Target, an Asn/Gln amidotransferase domain-containing protein from Candidatus Lokiarchaeota archaeon: MITKSDKPTFSIEQIKKTLKIEKISEQELKNIIEDIVNKNIELVKEKEMRAMGPLMGEVMQEVRGKIDGKLVSNELKIILQKKLKELK

Starting nanobody, numbered sequentially along its chain: QVQLQESGGGLVQAGGSLRLSCTTSGLTYRIKIVSWFRQAPGEEREFVGAIIRLSGATDYADSVKGRFTISRDNAKNTFYLQMNSLKTEDTAVYYCAAVVRLPGGSRVEPDYWGQGTQVTVSS

Predicted structure:
């Protein structure tokens, strides 16, 4: 008799507290934003600065609770402006 | 989305050491935990150890505690499994795997897997 295959899992109980309090640096934020902008380069080309809203949404999915949101919006704006100059 | 590739497997005598590497690429900022599993012939994949990508905190299966150490490079894109005092029982295909989504409970299933690298420990 064949049972449902079990997918490999592991316990995070011993490292769980560290995961919950984890924060990111400003440099890690910049790297994340650059990767997200590059992943969405067609949106950036099409919408230019109007891409801020969709991009902010995607960035916050990754960094919410790990860094100040005002810093996130400021860094995204800077990086998006820089990318748009490079695309000329 | 995320790709993992193991390297460093091979043949080693019991009592010896071997270091495996796990190179991650793609959307690596999504990785929360890198874990190592192994699978001996005819057995299920078994947990070996894990490291939190950003903090470097680790945990290990009892069978390897004190013998295996997980670490990472400065960029946190390559992860290592240092295996010391190897035993014939450590013979297996070793896999690295990445967790990008954390469930609410205390057990997690890795989201992405490498292809595996063979480690053979001879007596």
């Amino acid at each position: 008799m064949i049972t449902k295959s079990d997918k490999p899992t592991f316990s995070i109980e011993q490292i769980k507290k560290t995961l919950k309090i984890e924060k990111i640096s400003e440099q890690e934020l910049k790297n994340i934003i650059e990767d997200i902008v590059n992943k969405n380069i067609e949106l950036v080309k099409e919408k230019e600065m109007r891409a801020m809203g969709p991009l902010m949404g995607e960035v916050m999915q990754e960094v919410r609770g790990k860094i100040d949101g005002k810093l996130v919006s400021n860094e995204l704006k800077i990086i998006l402006q820089k990318k748009l100059k490079e695309l000329k | 989305q995320v790709q993992l590739q193991e390297s460093g497997g091979g043949l080693v005598q019991a009592g010896g050491s071997l270091r495996l590497s796990c190179t991650t690429s793609g959307l690596t900022y999504r990785i929360k935990i890198v874990s190592w599993f192994r699978q001996a012939p005819g057995e299920e994949r078994e947990f070996v150890g894990a490291i939190i990508r950003l903090s470097g905190a680790t945990d290990y299966a009892d069978s390897v505690k004190g013998r295996f150490t997980i670490s990472r490079d400065n960029a946190k894109n390559t992860f290592y499994l240092q295996m010391n005092s190897l035993k014939t029982e450590d013979t297996a295909v070793y896999y690295c795997a990445a967790v990008v989504r954390l469930p609410g409970g205390s057990r997690v299933e890795p989201d992405y897997w490498g292809q595996g690298t063979q480690v053979t420990v001879s007596s």

Every structure and every effect on binding described here is computed, not measured.

In the starting design, our first template, Arg30 forms a salt bridge with target Glu62, and Asp59 rests against target Gln14. What would you expect R30S with D59T to do to binding?

Prediction: Probably weaken it greatly. The variant has no reliable modelled pose. Losing the charge pair may matter, but the replacements cannot be judged separately.

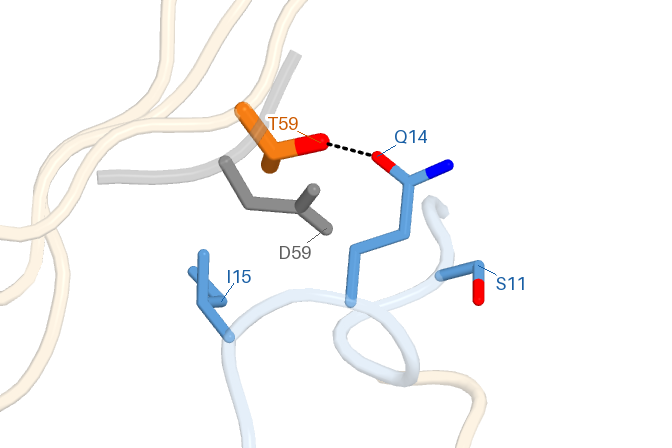
D59T beside target Ser11, Gln14 and Ile15, with the old side chain gray, the new one orange and target residues blue. In every panel, a dashed line is a polar contact in that particular model; the text goes by what most predictions agree on, which may be fewer bonds.

Binder Ile33 touches target Phe10 and Leu19, while binder Val108 touches target Ile12 and Phe10, sharing a backbone hydrogen bond with the latter. Is I33F with V108P worth making?

Prediction: Probably not; binding is expected to fall sharply. No dependable pose emerges. Proline cannot donate a backbone hydrogen bond, and phenylalanine may crowd target Phe10; either could be responsible.

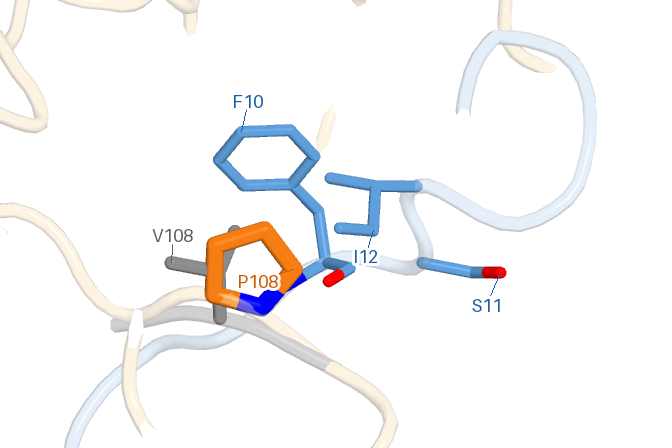
V108P, laid onto the template's pose, near target Phe10, Ser11 and Ile12.

Binder Lys32 lies near the similarly charged target Lys66, and binder Glu109 contacts target Lys7. Is K32D with E109L an upgrade or a downgrade?

Prediction: A large downgrade. The binder's placement becomes uncertain. Relieving one repulsion may be outweighed by putting an acid near target Glu62 or removing one beside target Lys7.

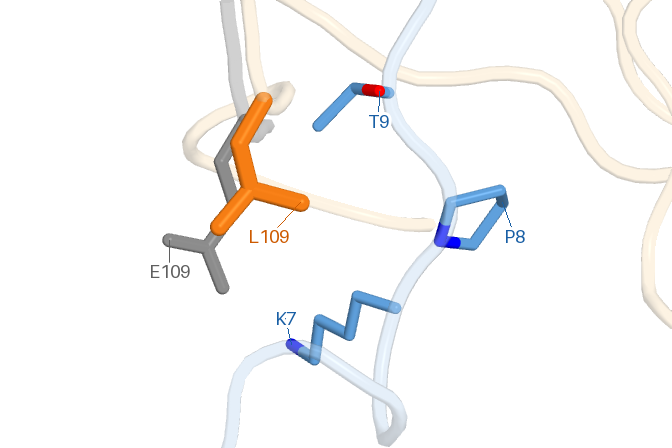
E109L beside target Lys7, Pro8 and Thr9.

Binder Leu27 leans on target Lys39, and binder Gly105 grazes target Ile12 and Lys16. How should L27T with G105V affect binding, if at all?

Prediction: Probably weaken it severely. The complex cannot be modelled with confidence. Valine might restrict a CDR3 turn that needs glycine's flexibility, or threonine might pack less well than leucine.

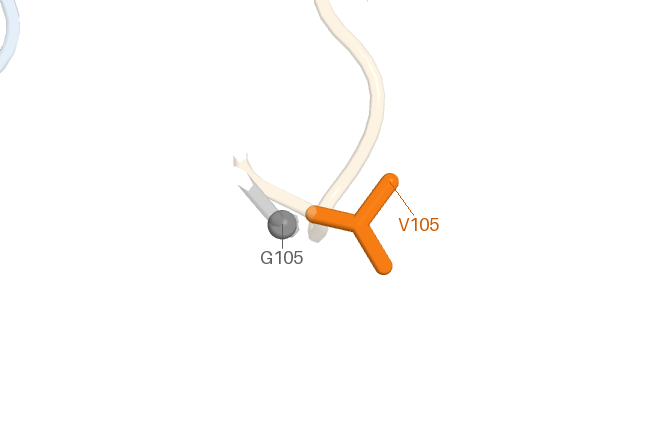
G105V, with no target residue close enough to be drawn.

Binder Thr58 only brushes target Ile15. Is T58M worth trying?

Prediction: Probably not; a large loss of binding is predicted. There is no trustworthy pose, and the faint original contact does not explain the result.

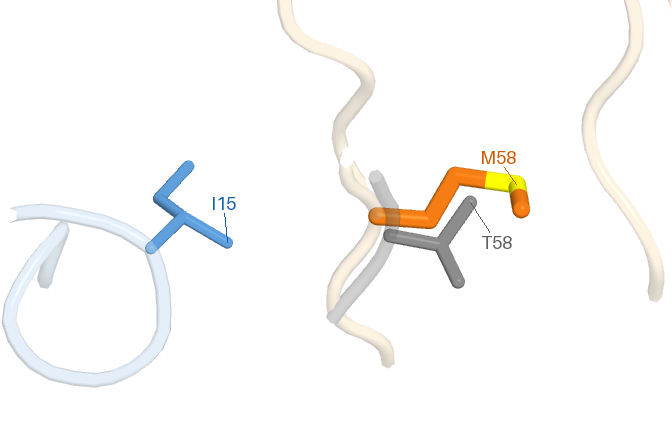
T58M beside target Ile15.

Binder Leu27 contacts target Lys39, and binder Ser106 pairs its backbone with that of target Ile12. For binding, is L27Y with S106D a step up or down?

Prediction: A step up, and this variant becomes the template. Tyr27 and Asp106 keep those contacts, and Asp106 adds a salt bridge to target Lys16, which may outweigh its closeness to the acidic target Glu13. Elsewhere, binder Arg30 switches from target Glu62 to Glu58, binder Tyr29 hydrogen-bonds to that same Glu58, and binder Leu54 reaches target Ile24. Neither replacement can take sole credit.

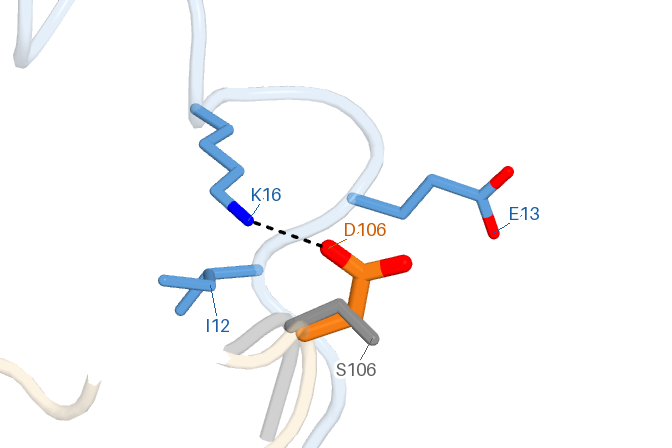
S106D beside target Ile12, Glu13 and Lys16.

Binder Thr28 scarcely meets target Asp35, whereas binder Leu54 sits against target Glu22, Ile24 and Lys66. Would T28L with L54P pay off?

Prediction: Probably not; predicted binding drops steeply. No convincing pose remains. Proline may distort CDR2 and sacrifice leucine's packing, though T28L could contribute.

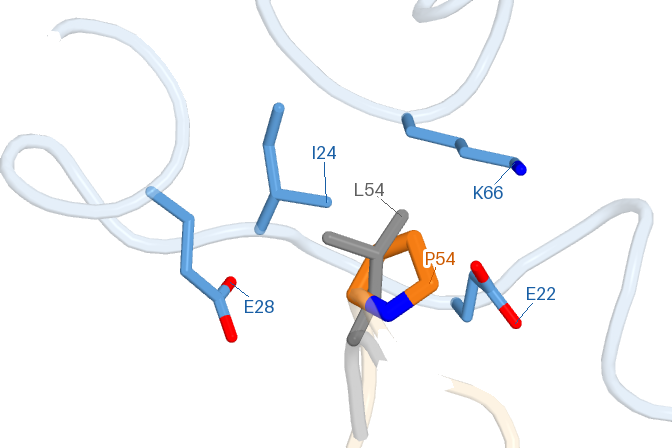
L54P among target Glu22, Ile24, Glu28 and Lys66.

Consider binder Leu54 alone, against target Glu22, Ile24 and Lys66. Is L54Y an upgrade or a downgrade?

Prediction: A large downgrade. Tyr54 touches target Glu28 in place of leucine's partners, and binder Arg30 loses its bridge to target Glu58. Tyrosine's particular shape or its hydroxyl may keep it from settling onto this patch.

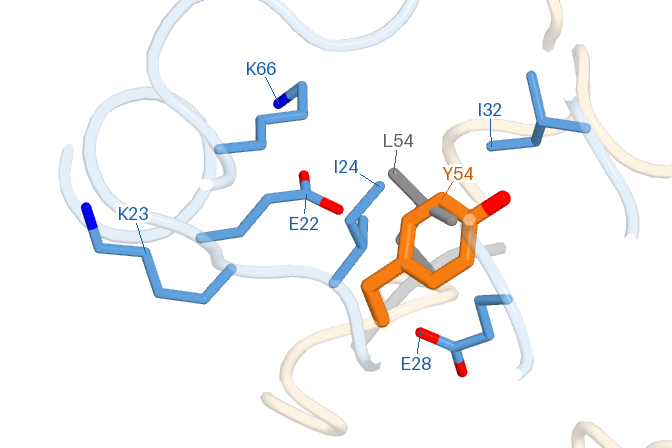
L54Y with target Glu22, Ile24, Glu28, Ile32 and Lys66.

In the current template, binder Lys32 forms a salt bridge with target Glu62. What would K32N do to binding?

Prediction: Probably weaken it greatly. The pose is unresolved. Short, neutral asparagine cannot maintain the salt bridge, a plausible cause that also fits the earlier variant containing K32D.

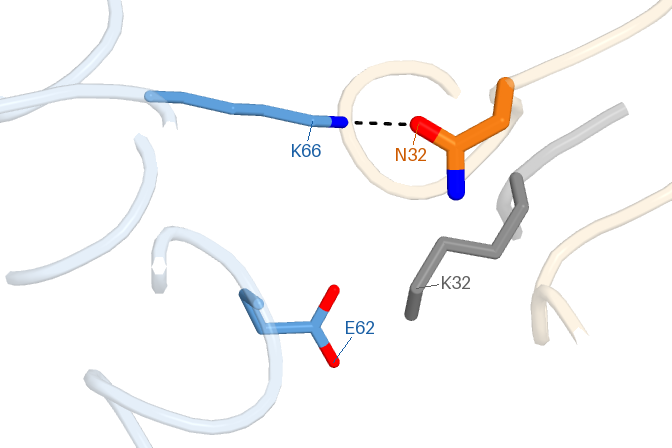
K32N near target Glu62 and Lys66.

Binder Ile52 nestles against Ile15, Thr18 and Leu19 of the target. Is I52F worthwhile?

Prediction: Probably not; much weaker binding is expected. The variant cannot be placed reliably. Although the patch is largely hydrophobic, it may lack room for a rigid aromatic ring.

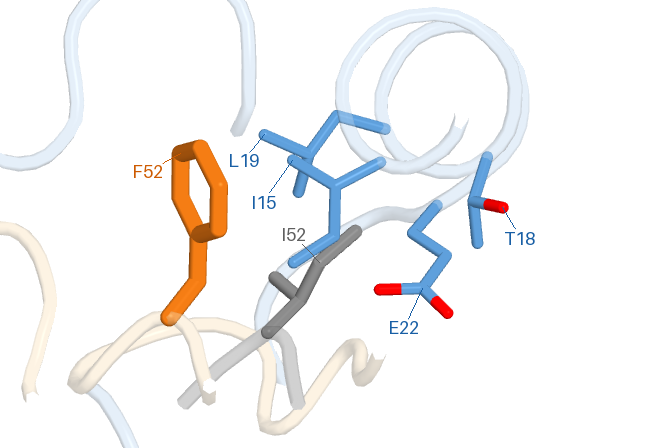
I52F beside target Ile15, Thr18, Leu19 and Glu22.

Binder Tyr29 contacts target Asp35, Ile36 and Glu62 and hydrogen-bonds to target Glu58; binder Ser35 touches target Phe10. Is Y29W with S35P a step up or down?

Prediction: A long step down. Trp29 lies against target Ile32 and Asp35, without the hydrogen bond. Pro35 still touches target Phe10, but binder Ala50 no longer does. Binder Arg30 regains its bridge to target Glu62, apparently too little to offset the missing hydroxyl or a strand disturbed by proline.

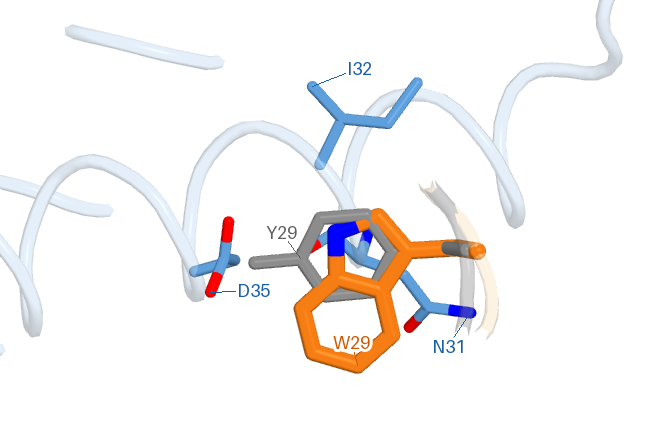
Y29W near target Asn31, Ile32 and Asp35, with the old binder laid onto the new pose.

Binder Tyr27 rests on target Lys39, and binder Asp59 on target Gln14. What do you expect from Y27N with D59N?

Prediction: Probably much weaker binding. Asn59 keeps its contact, while Asn27 hydrogen-bonds to target Asp35 instead. Binder Arg30 bridges to target Glu62, but binder Tyr29 loses target Ile36, Glu58 and Glu62. This suggests a displaced CDR1, although the lost charge at position 59 may also count.

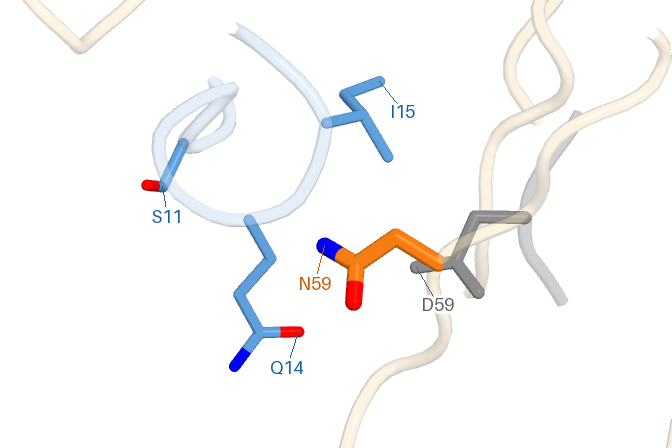
D59N beside target Ser11, Gln14 and Ile15.

Binder Ile52 touches target Ile15, Thr18 and Leu19, and binder Leu102 also meets that Leu19. Is I52T with L102I worth making?

Prediction: Probably, yes. A gain in binding is predicted, and both replacements enter the template. Thr52 retains target Ile15 and Leu19, and Ile102 retains target Leu19. With no new contact to explain the gain, one possibility is that the smaller threonine fits more comfortably.

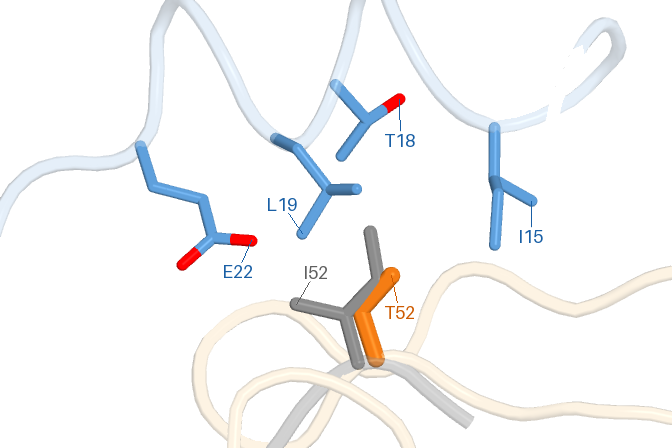
I52T beside target Ile15, Thr18, Leu19 and Glu22.

Binder Tyr27 still lies against target Lys39. Is Y27P an upgrade or a downgrade?

Prediction: A downgrade. Pro27 merely grazes target Asp35. Binder Tyr29 and Arg30 lose their polar links to target Glu58, and binder Lys32 its bridge to target Glu62. New hydrogen bonds, from binder Tyr29 to target Asp35 and binder Thr52 to target Glu22, seem not to compensate for a rearranged CDR1.

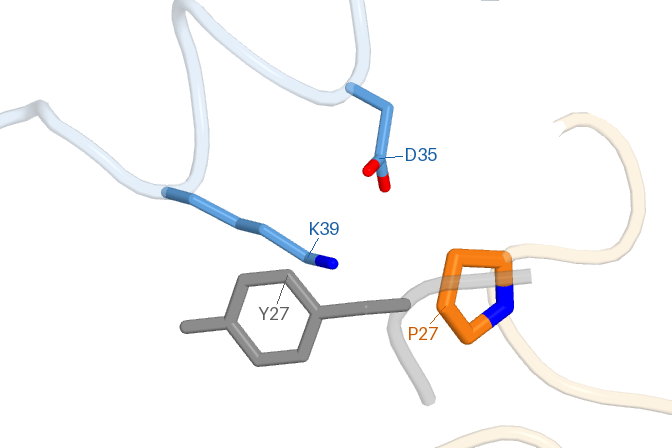
Y27P near target Asp35 and Lys39.

Binder Thr52 contacts target Ile15 and Leu19. What would the reversal T52I do to binding, with Ile102 kept?

Prediction: Probably weaken it. Ile52 regains target Thr18, but binder Ser55 loses a hydrogen bond to target Glu22, and binder Glu44 approaches the like-charged target Asp6. This isolates threonine as the favored residue in this template, perhaps because it lets CDR2 sit better against the target.

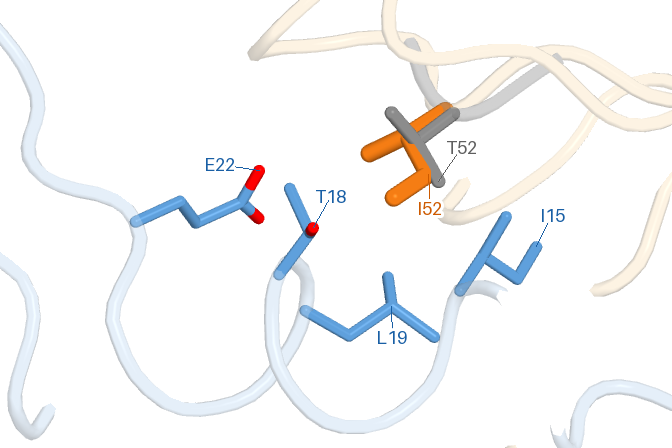
T52I beside target Ile15, Thr18, Leu19 and Glu22.

Binder Ser55 touches and hydrogen-bonds to target Glu22, while binder Pro103 skims target Lys16. Would S55D with P103A be worth it?

Prediction: Probably not; binding is predicted to fall heavily. No clear pose is found. Aspartate may repel target Glu22, and removing proline may loosen CDR3.

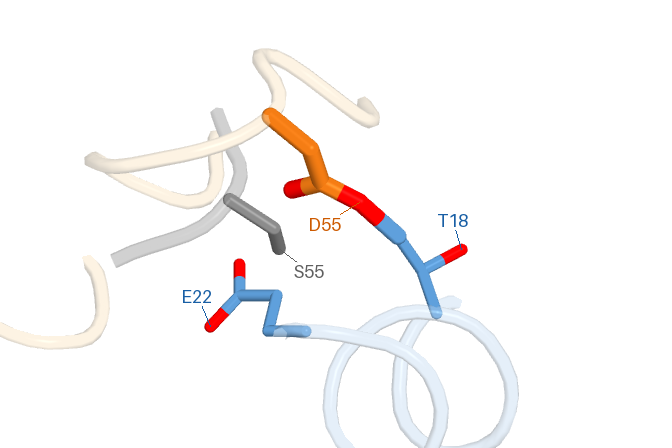
S55D near target Thr18 and Glu22.

Binder Leu54 remains against target Glu22, Ile24 and Lys66. For binding, is L54W an upgrade or a downgrade?

Prediction: An upgrade, and it becomes the template. Trp54 keeps leucine's partners and adds target Glu28 and Ile32, while binder Ser55 gains a backbone hydrogen bond to target Glu22. Binder Arg30 loses its bridge to target Glu58, and binder Ile102 leaves target Leu19. The broad indole ring appears to span a patch that tyrosine reaches only at one edge.

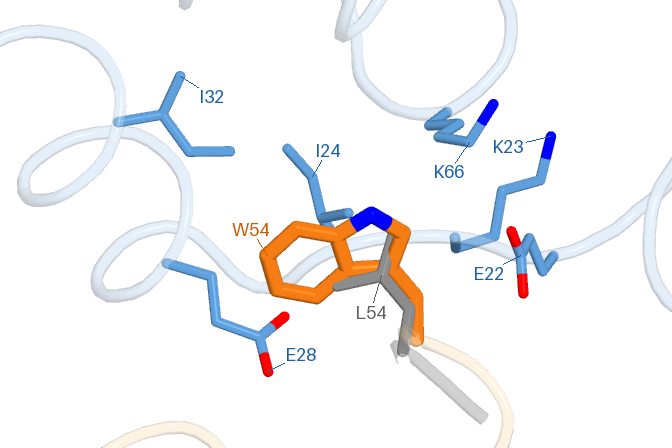
L54W with target Glu22, Ile24, Glu28, Ile32 and Lys66.

Binder Tyr29 contacts target Ile32, Asp35, Ile36 and Glu62 and hydrogen-bonds to target Glu58. The backbone of binder Gly104 bonds to target Lys16. How should Y29Q with G104R affect binding?

Prediction: Probably weaken it greatly. Arg104 preserves the backbone hydrogen bond, but Gln29 keeps only target Glu62. Lost aromatic packing is a likely cause, although a positive charge near target Lys16 may also hurt.

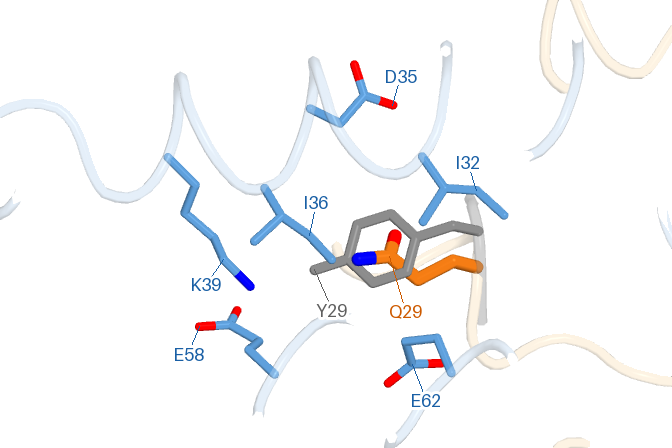
Y29Q among target Ile32, Asp35, Ile36, Lys39, Glu58 and Glu62.

Binder Val108 touches target Phe10 and Ile12 and pairs with the backbone of that Phe10. Is V108A worth making?

Prediction: Not for binding; little change is expected, and the template keeps valine. Ala108 loses target Ile12 but retains its packing and backbone bond with target Phe10. Binder Ile102, Pro103 and Glu109 pick up target Leu19, Ile12 and Thr9 respectively, while binder Asp106 stops pressing against target Glu13. Backbone pairing may matter more here than side-chain size.

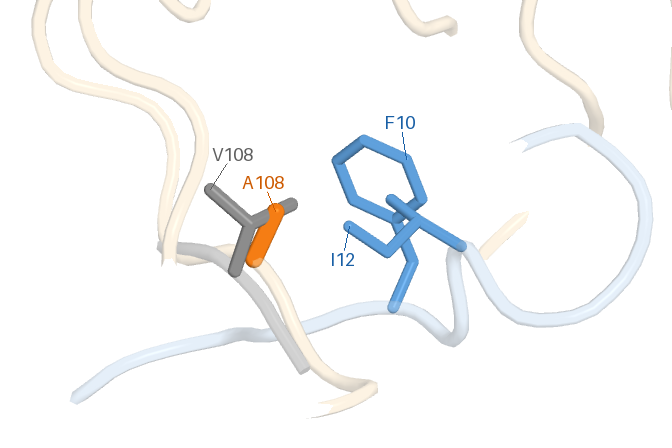
V108A beside target Phe10 and Ile12.

The best design overall carries L27Y, I52T, L54W, L102I and S106D, and is predicted to bind far better than the start: QVQLQESGGGLVQAGGSLRLSCTTSGYTYRIKIVSWFRQAPGEEREFVGAITRWSGATDYADSVKGRFTISRDNAKNTFYLQMNSLKTEDTAVYYCAAVVRIPGGDRVEPDYWGQGTQVTVSS

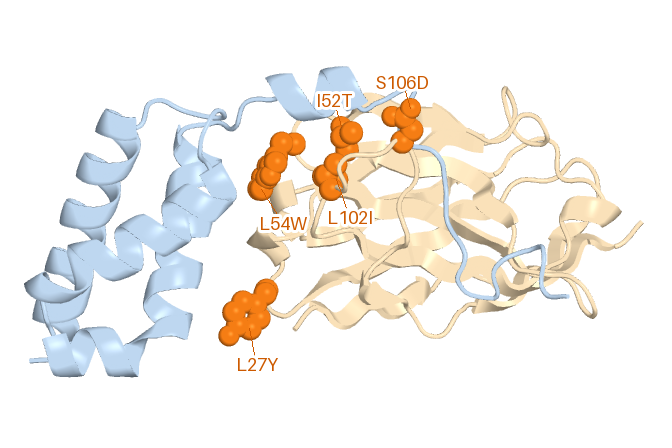
The final complex, with the target pale blue, the binder pale orange and side chains that differ from the start as orange spheres.

The predictions favor a binder that surrounds target Phe10 with mostly hydrophobic side chains, including Ile33, Phe37, Phe47, Val99 and Pro110, although most of these are never varied. CDR3 pairs with the target's backbone through binder positions 106 and 108. Aspartate at 106, introduced together with Tyr27, reaches target Lys16, and either valine or alanine serves at 108.

In CDR1, the favored pattern is Tyr27 against target Lys39, Tyr29 covering target Ile32 and Ile36 while bonding to target Glu58, and a positive Lys32 facing target Glu62. In CDR2, it is a small threonine at 52, a broad tryptophan at 54 and a neutral hydrogen-bond donor at 55 for target Glu22.

The predictions argue against phenylalanine at binder position 52, tyrosine at 54, asparagine at 32 and methionine at 58. Every variant that introduces a proline, replaces Tyr29 or puts an acid at 32 or 55 is also predicted to bind less well, though most of that evidence comes from paired replacements.